Nanobody designs against GrdX protein from Synergistota

A methionine stands out on the patch of GrdX that this nanobody was modelled against. It is greasy and flexible, and it sits on a helix between acidic residues, with a phenylalanine and two leucines close by. At one edge of the patch an arginine offers a positive charge, and at the other a glutamate and a threonine continue the helix. A binder here has to satisfy grease and charge within a small area.

Both the structures and the binding effects described on this page were computed, not measured. Whether any of these nanobodies binds GrdX in reality is unknown.

Target, GrdX protein (the sequence may be one domain of it): MKNILVVTNNPLAFEKYENSRKVEGSPVEVVEEASRMMLEGYSLLGSPLPPNGRLMKNPYRSIALVEEKGQSKSGRDLLLLENARQSLGETPFLSSEGGRGKDLAFMDLELLETSLGHR
Starting nanobody: DVQLVESGGGVVQPGGSLRLSCVASGYTVDLDLMGWYRQAPGKEREKVAHIVGATSTSYADSAKGRFTISRDESKNTVYLQMNSLRPEDTAAYYCRAYSLDVNAAYWGQGTLVTVSS

In silico complex, binder last:
């Protein structure tokens, strides 16, 4: 398995994954950081968007990347990331205040781990 | 307002199996995270299993390989299949749900599981 880098604004994902990059801000900022990592030879491992539109409102997002030299993947990954940035930029994210952040962070982490096949 | 009702608890011998059910009723909101927690006498409540959507599952280490969470989204029902039960699984089991629509969690009243010879 190649090195996996997790780009995330989710404190639970950042705590769990040693090879992770913490992003401050919304899921938009997470996608923007993942896009920058494409320039450093990373590829997407899975979709930058959640599996359904209900989960789009989650203020936490985690994106898994793989360190590799896959030239044919870069253009498609960048298109996927730009489409995700546009969709998320139109999203009124839910508040994580009042103790709600734990459930929201938990949902994001579980989706990340499912995409990694990691248990 | 959402009501969660657990069922399927009972007394079982070690090595036995039980299937817990949790049915959501009341106001219809989408339940985006559902799960099971348990609390043994004198202990803090702990996570057992979660499911996000229909297929994204997570388990406590004590449950892995023995318990399976599943969901029927068309009926707002979540299940916990518990196999190879041990005395240390004795606890009150609680259903918990979270809705993105209201950004809030709901708890059931619990169902008792007793594993003893």
């Amino acid at each position: 398995m190649k090195n996996i880098l997790v780009v995330t604004n989710n404190p639970l994902a950042f705590e769990k994954y040693e090879n992770s990059r913490k992003v401050e801000g919304s899921p938009v900022e997470v996608v923007e950081e993942a896009s920058r990592m494409m320039l450093e030879g990373y590829s997407l491992l899975g979709s930058p968007l959640p599996p359904n539109g209900r989960l789009m409102k989650n203020p936490y997002r985690s994106i898994a990347l793989v360190e590799e030299k896959g030239q044919s993947k870069s253009g498609r990954d960048l298109l996927l990331l730009e489409n995700a940035r546009q969709s998320l930029g139109e999203t009124p994210f839910l508040s994580s205040e009042g103790g709600r952040g734990k459930d929201l962070a938990f949902m994001d982490l579980e989706l990340l781990e499912t995409s990694l096949g990691h248990r | 307002d959402v009501q969660l009702v657990e069922s399927g608890g009972g007394v079982v011998q070690p090595g036995g199996s039980l299937r817990l059910s949790c049915v959501a009723s009341g106001y219809t909101v989408d339940l985006d995270l559902m799960g099971w927690y348990r609390q043994a006498p004198g202990k803090e409540r702990e996570k057992v299993a979660h499911i996000v959507g229909a297929t994204s599952t997570s388990y406590a280490d004590s449950a892995k390989g023995r318990f399976t969470i599943s969901r029927d989204e068309s009926k707002n029902t979540v299940y916990l299949q518990m196999n190879s039960l041990r005395p240390e699984d004795t606890a009150a089991y609680y259903c918990r749900a979270y809705s993105l629509d209201v950004n809030a969690a709901y708890w059931g009243q619990g169902t008792l599981v007793t594993v003893s010879s």

Residues are numbered sequentially along each chain, not by an antibody scheme. The methionine is target Met107. Its acidic neighbours are target Asp103 and Glu110, the greasy ones are target Phe106, Leu104 and Leu111, and the arginine at the edge is target Arg54. In the starting model, binder residues Asp30 and Asp32 (CDR1) and Asp101 (CDR3) formed salt bridges with target Arg54. Binder Leu33 (CDR1), Val52 (CDR2), and Tyr98 and Leu100 (CDR3) all lay against target Met107. Binder Lys47, from the framework, and His50 (CDR2) both met target Glu110. Each design below changed the best design so far.

The first design combined four swaps: Leu33→Val in CDR1, Thr57→Arg in CDR2, and Arg96→Ile and Tyr98→Gln in CDR3. Predicted affinity fell sharply, and the starting design was kept. Before the swaps, binder Leu33 and Tyr98 covered target Met107, Arg96 paired with target Asp103, and Thr57 only grazed target Thr114 and Arg119. The model gave no dependable placement for the new version, so its contacts cannot be read. Losing grease and a charge pair together may have hurt, but the four swaps cannot be separated.

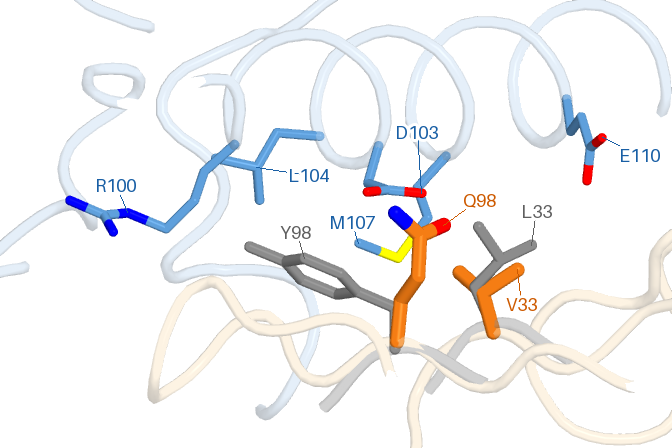
Close-up of Tyr98→Gln and Leu33→Val laid onto the earlier design's pose, with old side chains gray, new ones orange, and target Arg100, Asp103, Leu104, Met107 and Glu110 in blue. These views use one predicted model apiece and draw its polar contacts as dashes; the text follows the consensus of the predictions, so the two can differ.

The next design carried Ser58→Thr in CDR2 with Arg96→Tyr, Tyr98→His and Asn103→Gln in CDR3. Predicted affinity was essentially unchanged, so the best design so far stayed as it was. Binder residue 58 moved from target Glu110 to Glu113 and Thr114. Tyr96 gave up the salt bridge with target Asp103 and only brushed Phe106, while His98 still rested on Asp103 and Met107 and added Phe106. Gln103 kept target Arg100 but lost Leu94. Gains and losses may simply have cancelled, and no single swap can be judged.

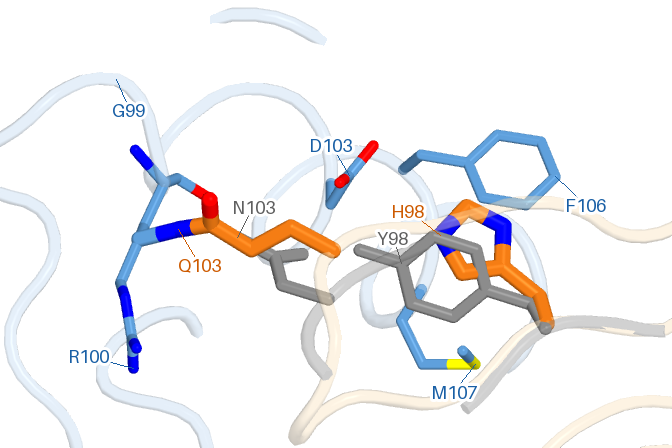
Close-up of Asn103→Gln and Tyr98→His, with the old binder laid onto the new pose and target Gly99, Arg100, Asp103, Phe106 and Met107 drawn.

A single swap came next, Asp30→Thr in CDR1. Predicted affinity held level, and the swap was not carried forward. Binder Asp30 had touched target Arg54 and formed a salt bridge with it; Thr30 kept the touch without the charge pair. Binder Lys47 and His50 also lost their listed contacts with target Glu110. The missing charge was probably tolerable because binder Asp32 and Asp101 still paired with target Arg54.

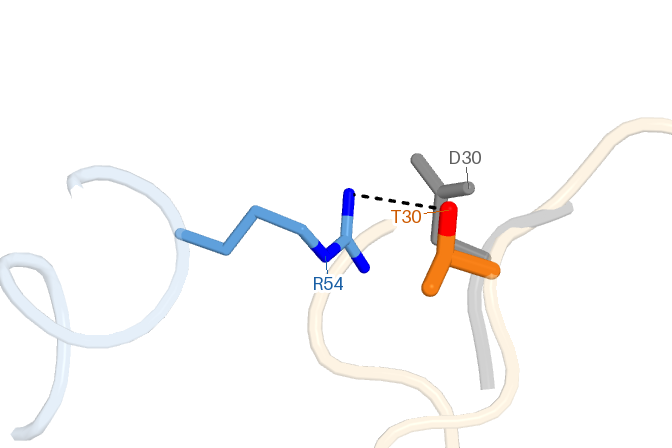
Close-up of Asp30→Thr, with target Arg54 drawn.

The next design made one swap in CDR3, Asn103→Leu. Predicted affinity rose, and this became the best design so far. Binder Asn103 had lain against target Leu94 and Arg100, with a hydrogen bond from its side chain to the backbone of target Ser95. Leu103 gave those up, apart from Arg100, and settled on target Leu104 as well. Elsewhere binder Arg96 lost its salt bridge with target Asp103, while Ser56 and Ser58 reached Thr114. A greasy side chain plausibly suits target Leu104 better than a polar one does.

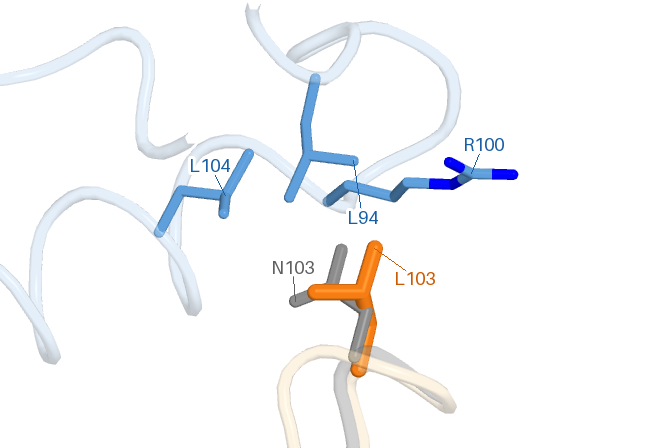
Close-up of Asn103→Leu, with the old binder laid onto the new pose and target Leu94, Arg100 and Leu104 drawn.

Four swaps were then made together: Ser58→Asn in CDR2, and Tyr98→Phe, Leu103→Asp and Ala105→Arg in CDR3. Predicted affinity was lower, so the previous design stayed in place. Asn58 hydrogen-bonded to target Glu110 but no longer touched Thr114. Phe98 kept target Asp103 and Met107 and added Phe106, and Arg105 formed a new salt bridge with Asp103. Against these gains, binder Asp103 replaced a greasy leucine and stood near the target's own Asp103. Repulsion between the two negative charges is a likely contributor, though the design does not isolate it.

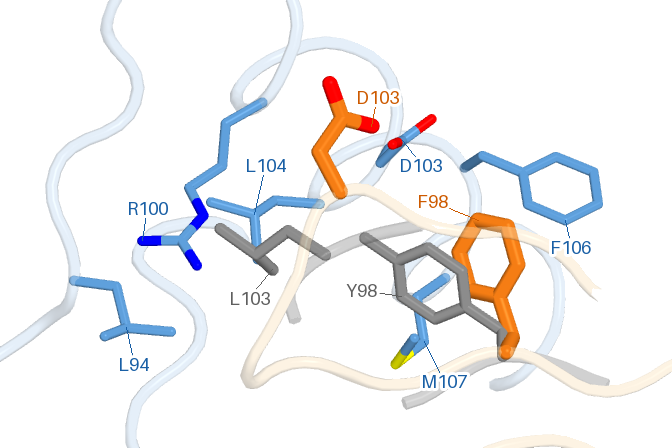
Close-up of Tyr98→Phe and Leu103→Asp, with target Leu94, Arg100, Asp103, Leu104, Phe106 and Met107 drawn.

Another group of four followed: Asp30→Glu in CDR1, Val52→Thr and Ser56→Gly in CDR2, and Tyr98→Gly in CDR3. Predicted affinity dropped by a large margin, and nothing was carried forward. Previously binder Val52 sat on target Leu55, Glu110 and Leu111, Ser56 on Thr114, Tyr98 on Asp103 and Met107, and Asp30 on Arg54. The new model was too uncertain to show what replaced these contacts. Two glycines and a more polar residue 52 offer less to hold on to, which may be part of the answer, but the blame cannot be divided.

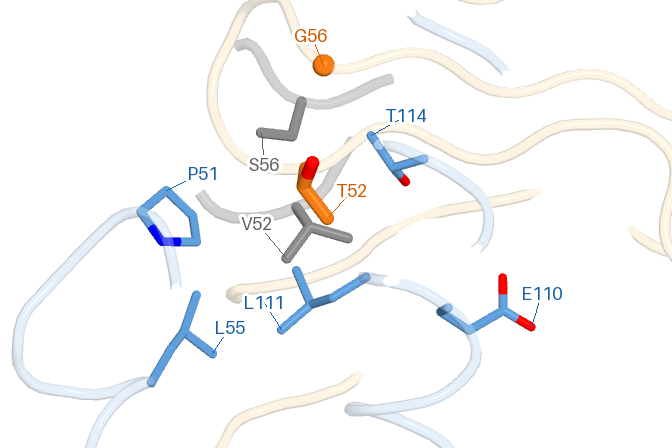
Close-up of Val52→Thr and Ser56→Gly, with target Pro51, Leu55, Glu110, Leu111 and Thr114 drawn.

The next design joined Leu33→Met in CDR1, Val52→Leu and Ser58→Thr in CDR2, and Tyr98→Arg in CDR3. Predicted affinity rose by a large margin, and all four swaps were carried forward. Binder Met33 touched target Phe106 and Met107 as well as Glu110, where Leu33 had listed only Glu110. Leu52 and Thr58 kept the partners of the residues they replaced. Arg98 formed a salt bridge with target Asp103 and lay on Phe106 and Met107. Larger greasy side chains at 33 and 52 may have covered the site more fully, although the group does not show which swap mattered most.

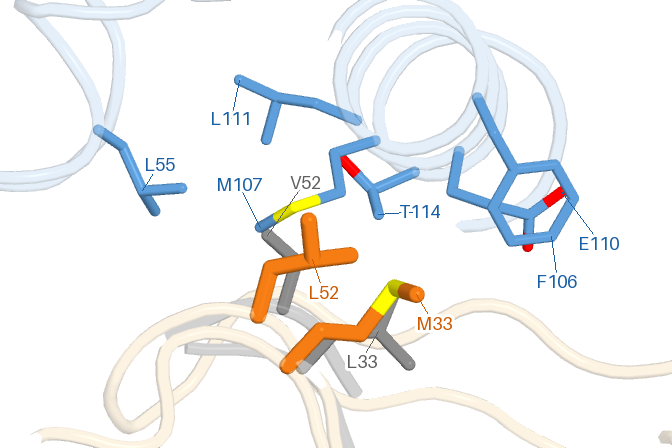
Close-up of Val52→Leu and Leu33→Met, with target Leu55, Phe106, Met107, Glu110, Leu111 and Thr114 drawn.

Position 58 in CDR2 was changed again, this time alone, by Thr58→Arg. Predicted affinity fell steeply, and the threonine stayed. On paper the new residue gained a good deal: a salt bridge with target Glu110, and a hydrogen bond from its side chain to the backbone of target Arg119. But it left target Thr114, and binder Met33, Lys47 and Leu52 each lost a contact with Glu110. A long, charged side chain probably disturbed its neighbours more than its own new bonds repaid.

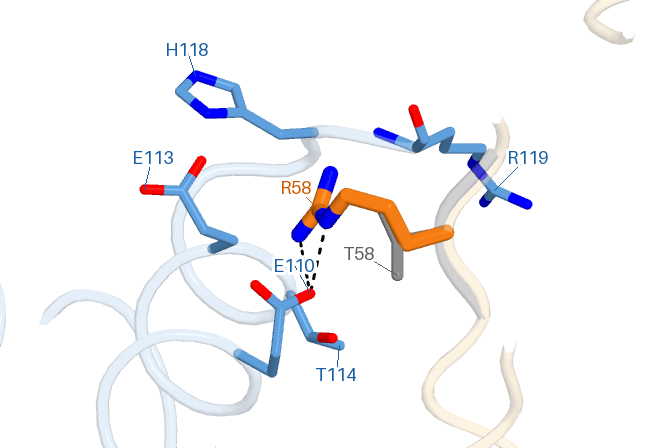
Close-up of Thr58→Arg, with the old binder laid onto the new pose and target Glu110, Glu113, Thr114, His118 and Arg119 drawn.

The next design held one swap in CDR1, Met33→His. Predicted affinity declined, and Met33 was retained. Binder His33 still lay against target Phe106, Met107 and Glu110, and it added a hydrogen bond to Glu110. Around it, Lys47 lost its salt bridge with Glu110, and His50 came away from Phe106. The more polar histidine is probably a poorer match than methionine for the greasy pair, Phe106 and Met107.

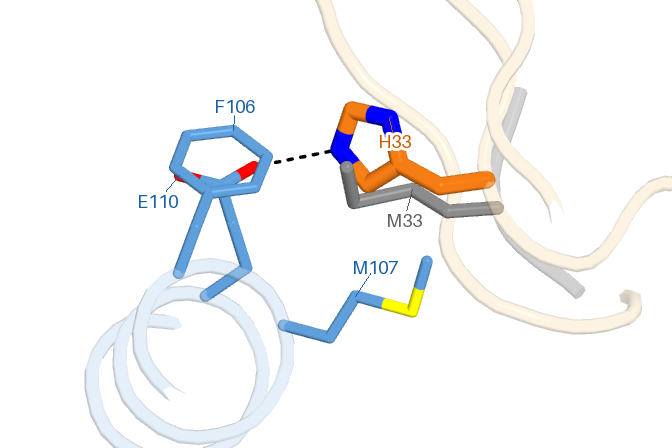
Close-up of Met33→His, with target Phe106, Met107 and Glu110 drawn.

In CDR3, Leu100→Phe was made on its own. Predicted affinity collapsed, and the leucine was kept. Binder Leu100 had rested among target Arg54, Leu55, Leu94 and Met107, touching more target residues than most positions did. With phenylalanine there, the model no longer placed the nanobody reliably, so no new contacts can be described. Since phenylalanine is greasy too, its larger size is the likelier problem.

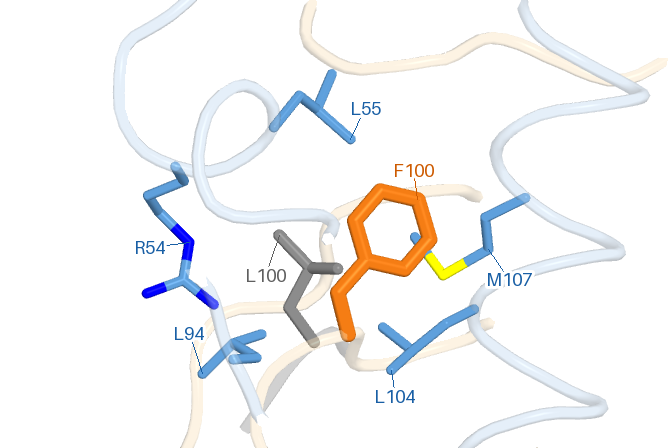
Close-up of Leu100→Phe laid onto the earlier design's pose, with target Arg54, Leu55, Leu94, Leu104 and Met107 drawn.

The same position was then given a different aromatic residue, Leu100→Tyr. Predicted affinity was again much lower, and the best design so far did not change. The contacts at stake were the same four, to target Arg54, Leu55, Leu94 and Met107, and once more the modelled placement could not be trusted. Tyrosine's bulk is the simplest suspect, with its added polarity a possible second burden.

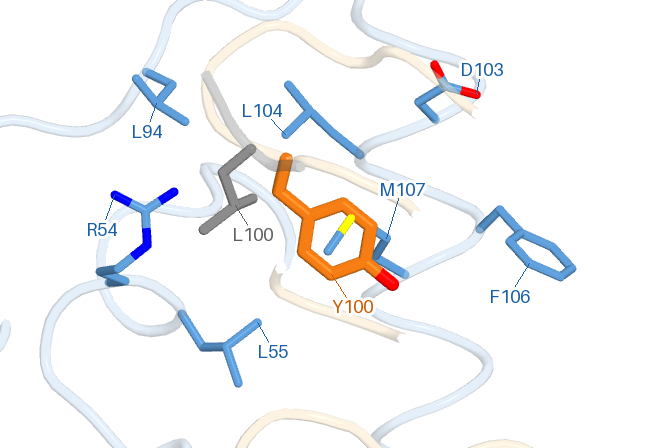
Close-up of Leu100→Tyr laid onto the earlier design's pose, with target Arg54, Leu55, Leu94, Asp103, Leu104, Phe106 and Met107 drawn.

Four swaps followed in one design: Asp30→Gln and Asp32→Tyr in CDR1, with Leu100→Ala and Leu103→Glu in CDR3. Predicted affinity fell heavily, and all four were dropped. Together they removed two acids that had paired with target Arg54, cut the greasy Leu100 down to a stub, and put a negative charge where Leu103 had lain against target Arg100. No trustworthy arrangement came out of the model. Weaker pairing with Arg54 and less buried grease could both have contributed, in proportions this design cannot reveal.

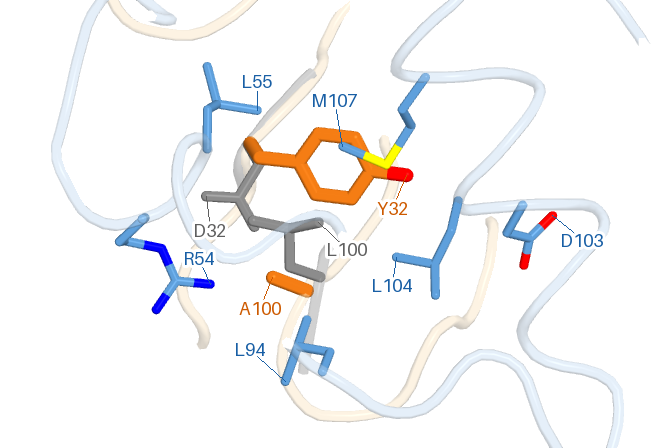
Close-up of Leu100→Ala and Asp32→Tyr laid onto the earlier design's pose, with target Arg54, Leu55, Leu94, Asp103, Leu104 and Met107 drawn.

A single CDR2 swap was next, His50→Arg. Predicted affinity went down, so His50 remained. Binder His50 had touched target Phe106 and Glu110 and hydrogen-bonded to Glu110. Arg50 kept both neighbours and formed a salt bridge with Glu110, and binder Thr58 gained a hydrogen bond to the same glutamate. By contacts alone this looks like an improvement, so they do not explain the result.

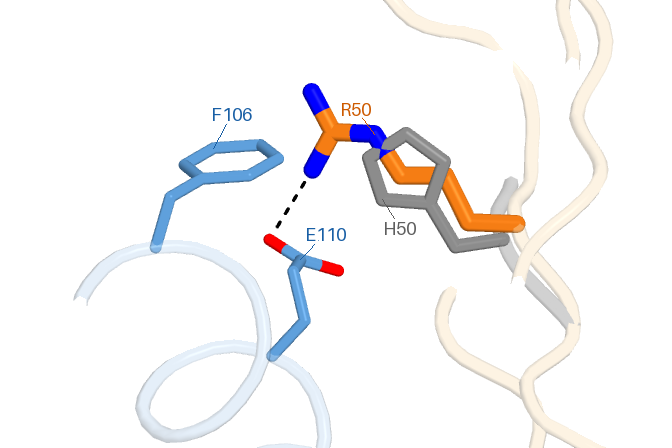
Close-up of His50→Arg, with target Phe106 and Glu110 drawn.

CDR3 was changed by Ser99→Asn. Predicted affinity slipped to a clearly lower level, and the serine was kept. Binder Ser99 had only a light contact with target Arg54, and Asn99 had the same. Nothing else in the listed contacts changed, so the cause is not visible in them.

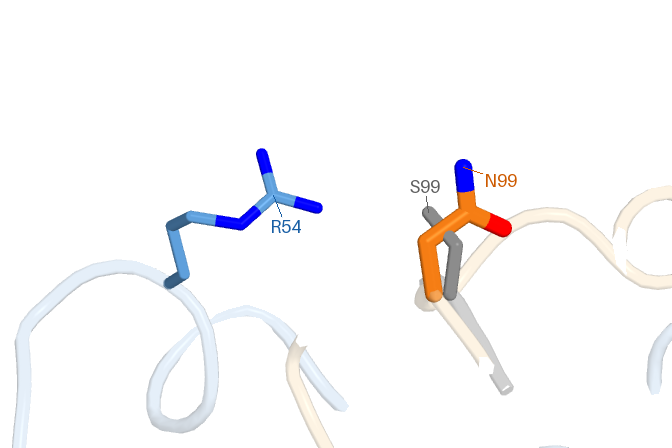
Close-up of Ser99→Asn, with target Arg54 drawn.

The next design replaced a residue brought in earlier, by Arg98→Asn in CDR3. Predicted affinity climbed, and Asn98 was carried forward. Arg98 had formed a salt bridge with target Asp103 and lain on Phe106 and Met107; Asn98 kept only Met107. In exchange, binder Arg96 moved onto target Phe106, and Lys47 rested on Glu110. The smaller, uncharged asparagine may have left more room for Arg96, which would make the lost salt bridge worth its price.

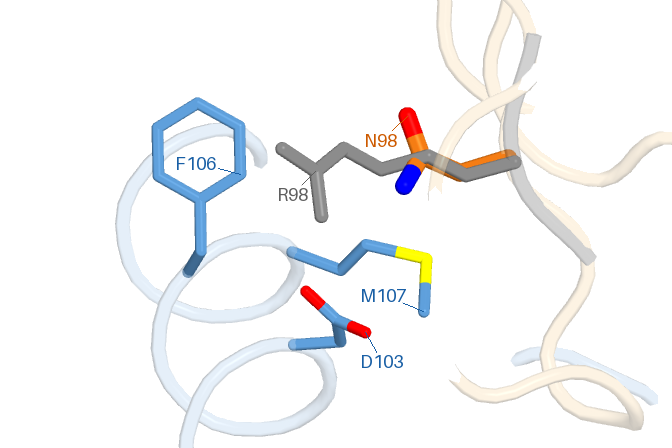
Close-up of Arg98→Asn, with target Asp103, Phe106 and Met107 drawn.

Position 58 in CDR2 was tested with another residue, Thr58→His. Predicted affinity was far lower, and Thr58 stayed. Binder Thr58 had rested on target Glu113 and Thr114, but His58 reached only Glu113. Binder Ser56 also left Thr114, and His50 exchanged its contact with Phe106 for a hydrogen bond from its side chain to the backbone of Glu110. The bulkier ring probably fits this edge less well than compact threonine.

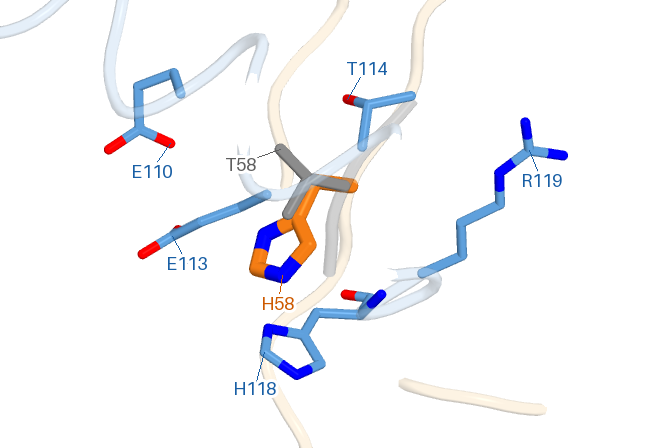
Close-up of Thr58→His, with target Glu110, Glu113, Thr114, His118 and Arg119 drawn.

Back in CDR3, the next design carried Ser99→Tyr. Predicted affinity plunged, and the swap was left out. Binder Tyr99 made no more of target Arg54 than the serine had, a glancing contact at best. Its neighbour Leu100 lost Arg54 and turned towards target Lys57 and Asn58 instead. A large side chain here may have pushed that important leucine out of place.

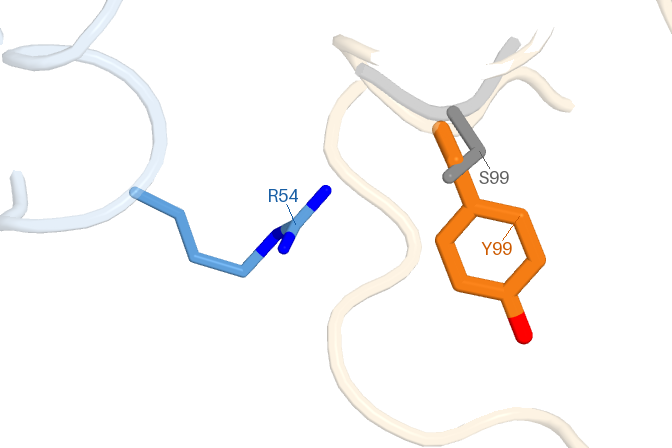
Close-up of Ser99→Tyr, with target Arg54 drawn.

One CDR2 position was then returned to its starting residue, by Leu52→Val. Predicted affinity was lower, and Leu52 was kept. Both residues sat on target Leu55, Glu110 and Leu111, and the only listed loss was binder Lys47 resting on Glu110. Valine is smaller, so it probably covers the two target leucines less completely.

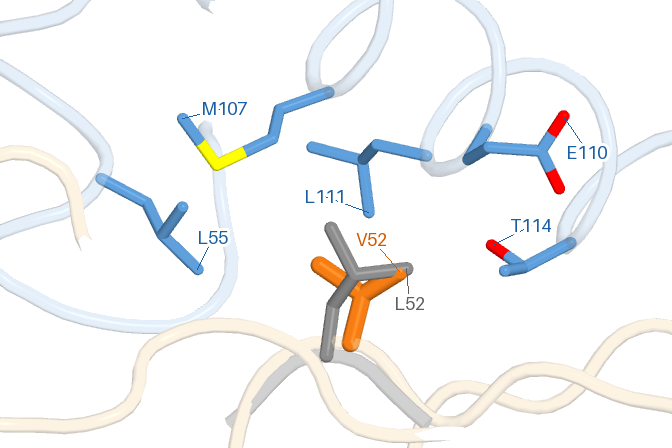
Close-up of Leu52→Val, with target Leu55, Met107, Glu110, Leu111 and Thr114 drawn.

The next design made a small swap in CDR2, Thr57→Ser. Predicted affinity did not move appreciably, and Thr57 was kept. Either residue made only passing contact with target Thr114. A position with so little at the interface would be expected to tolerate so modest a change.

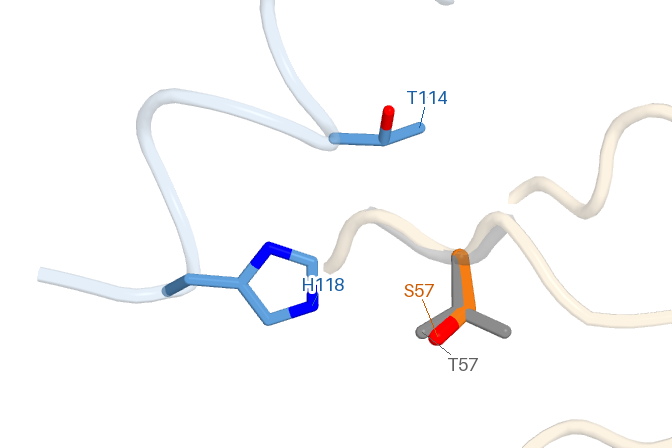
Close-up of Thr57→Ser, with target Thr114 and His118 drawn.

With that, the overall best was the design that had taken up Asn98. It differs from the starting nanobody by Leu33→Met, Val52→Leu, Ser58→Thr, Tyr98→Asn and Asn103→Leu, and its predicted affinity is far higher than the start's.

Final nanobody: DVQLVESGGGVVQPGGSLRLSCVASGYTVDLDMMGWYRQAPGKEREKVAHILGATSTTYADSAKGRFTISRDESKNTVYLQMNSLRPEDTAAYYCRANSLDVLAAYWGQGTLVTVSS

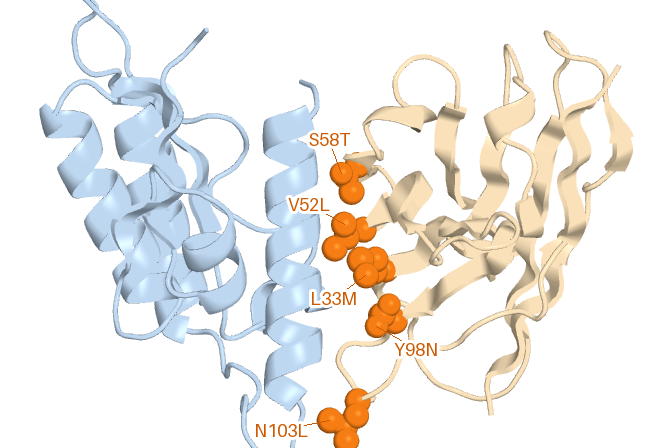
The whole final complex, with the target pale blue, the binder pale orange, and the side chains that differ from the start shown as orange spheres.

The predictions favor a binder that puts fitted grease at the centre of this site and acids at its arginine edge. In the centre, binder position 33 favored methionine over histidine against target Phe106 and Met107, and position 52 favored leucine over valine against target Leu55 and Leu111. Position 100 appeared the strictest: it favored leucine, and both phenylalanine and tyrosine were predicted to cost a great deal. Alanine also appeared there in a poor design, but alongside three other swaps.

Position 103 favored leucine over asparagine beside target Leu104 and Arg100. Acids at that position appeared only in groups that did worse, so avoiding them near target Asp103 is sensible but not proven. Position 98 favored a small, uncharged asparagine over arginine, even at the cost of a salt bridge.

At the glutamate and threonine edge, position 58 favored compact threonine over arginine or histidine. Position 50 favored histidine over arginine, for reasons the contacts leave open. Position 99 favored serine, and the larger tyrosine did worse than asparagine.

Target Arg54 is met by binder Asp30, Asp32 and Asp101. Losing the charge at 30 alone made no predicted difference in the starting design, so the acids may partly cover for one another; 32 was changed only within a group, and 101 never was. The broader lesson is that a new salt bridge or hydrogen bond did not guarantee a better prediction. Size, fit and undisturbed neighbours seemed to count for at least as much.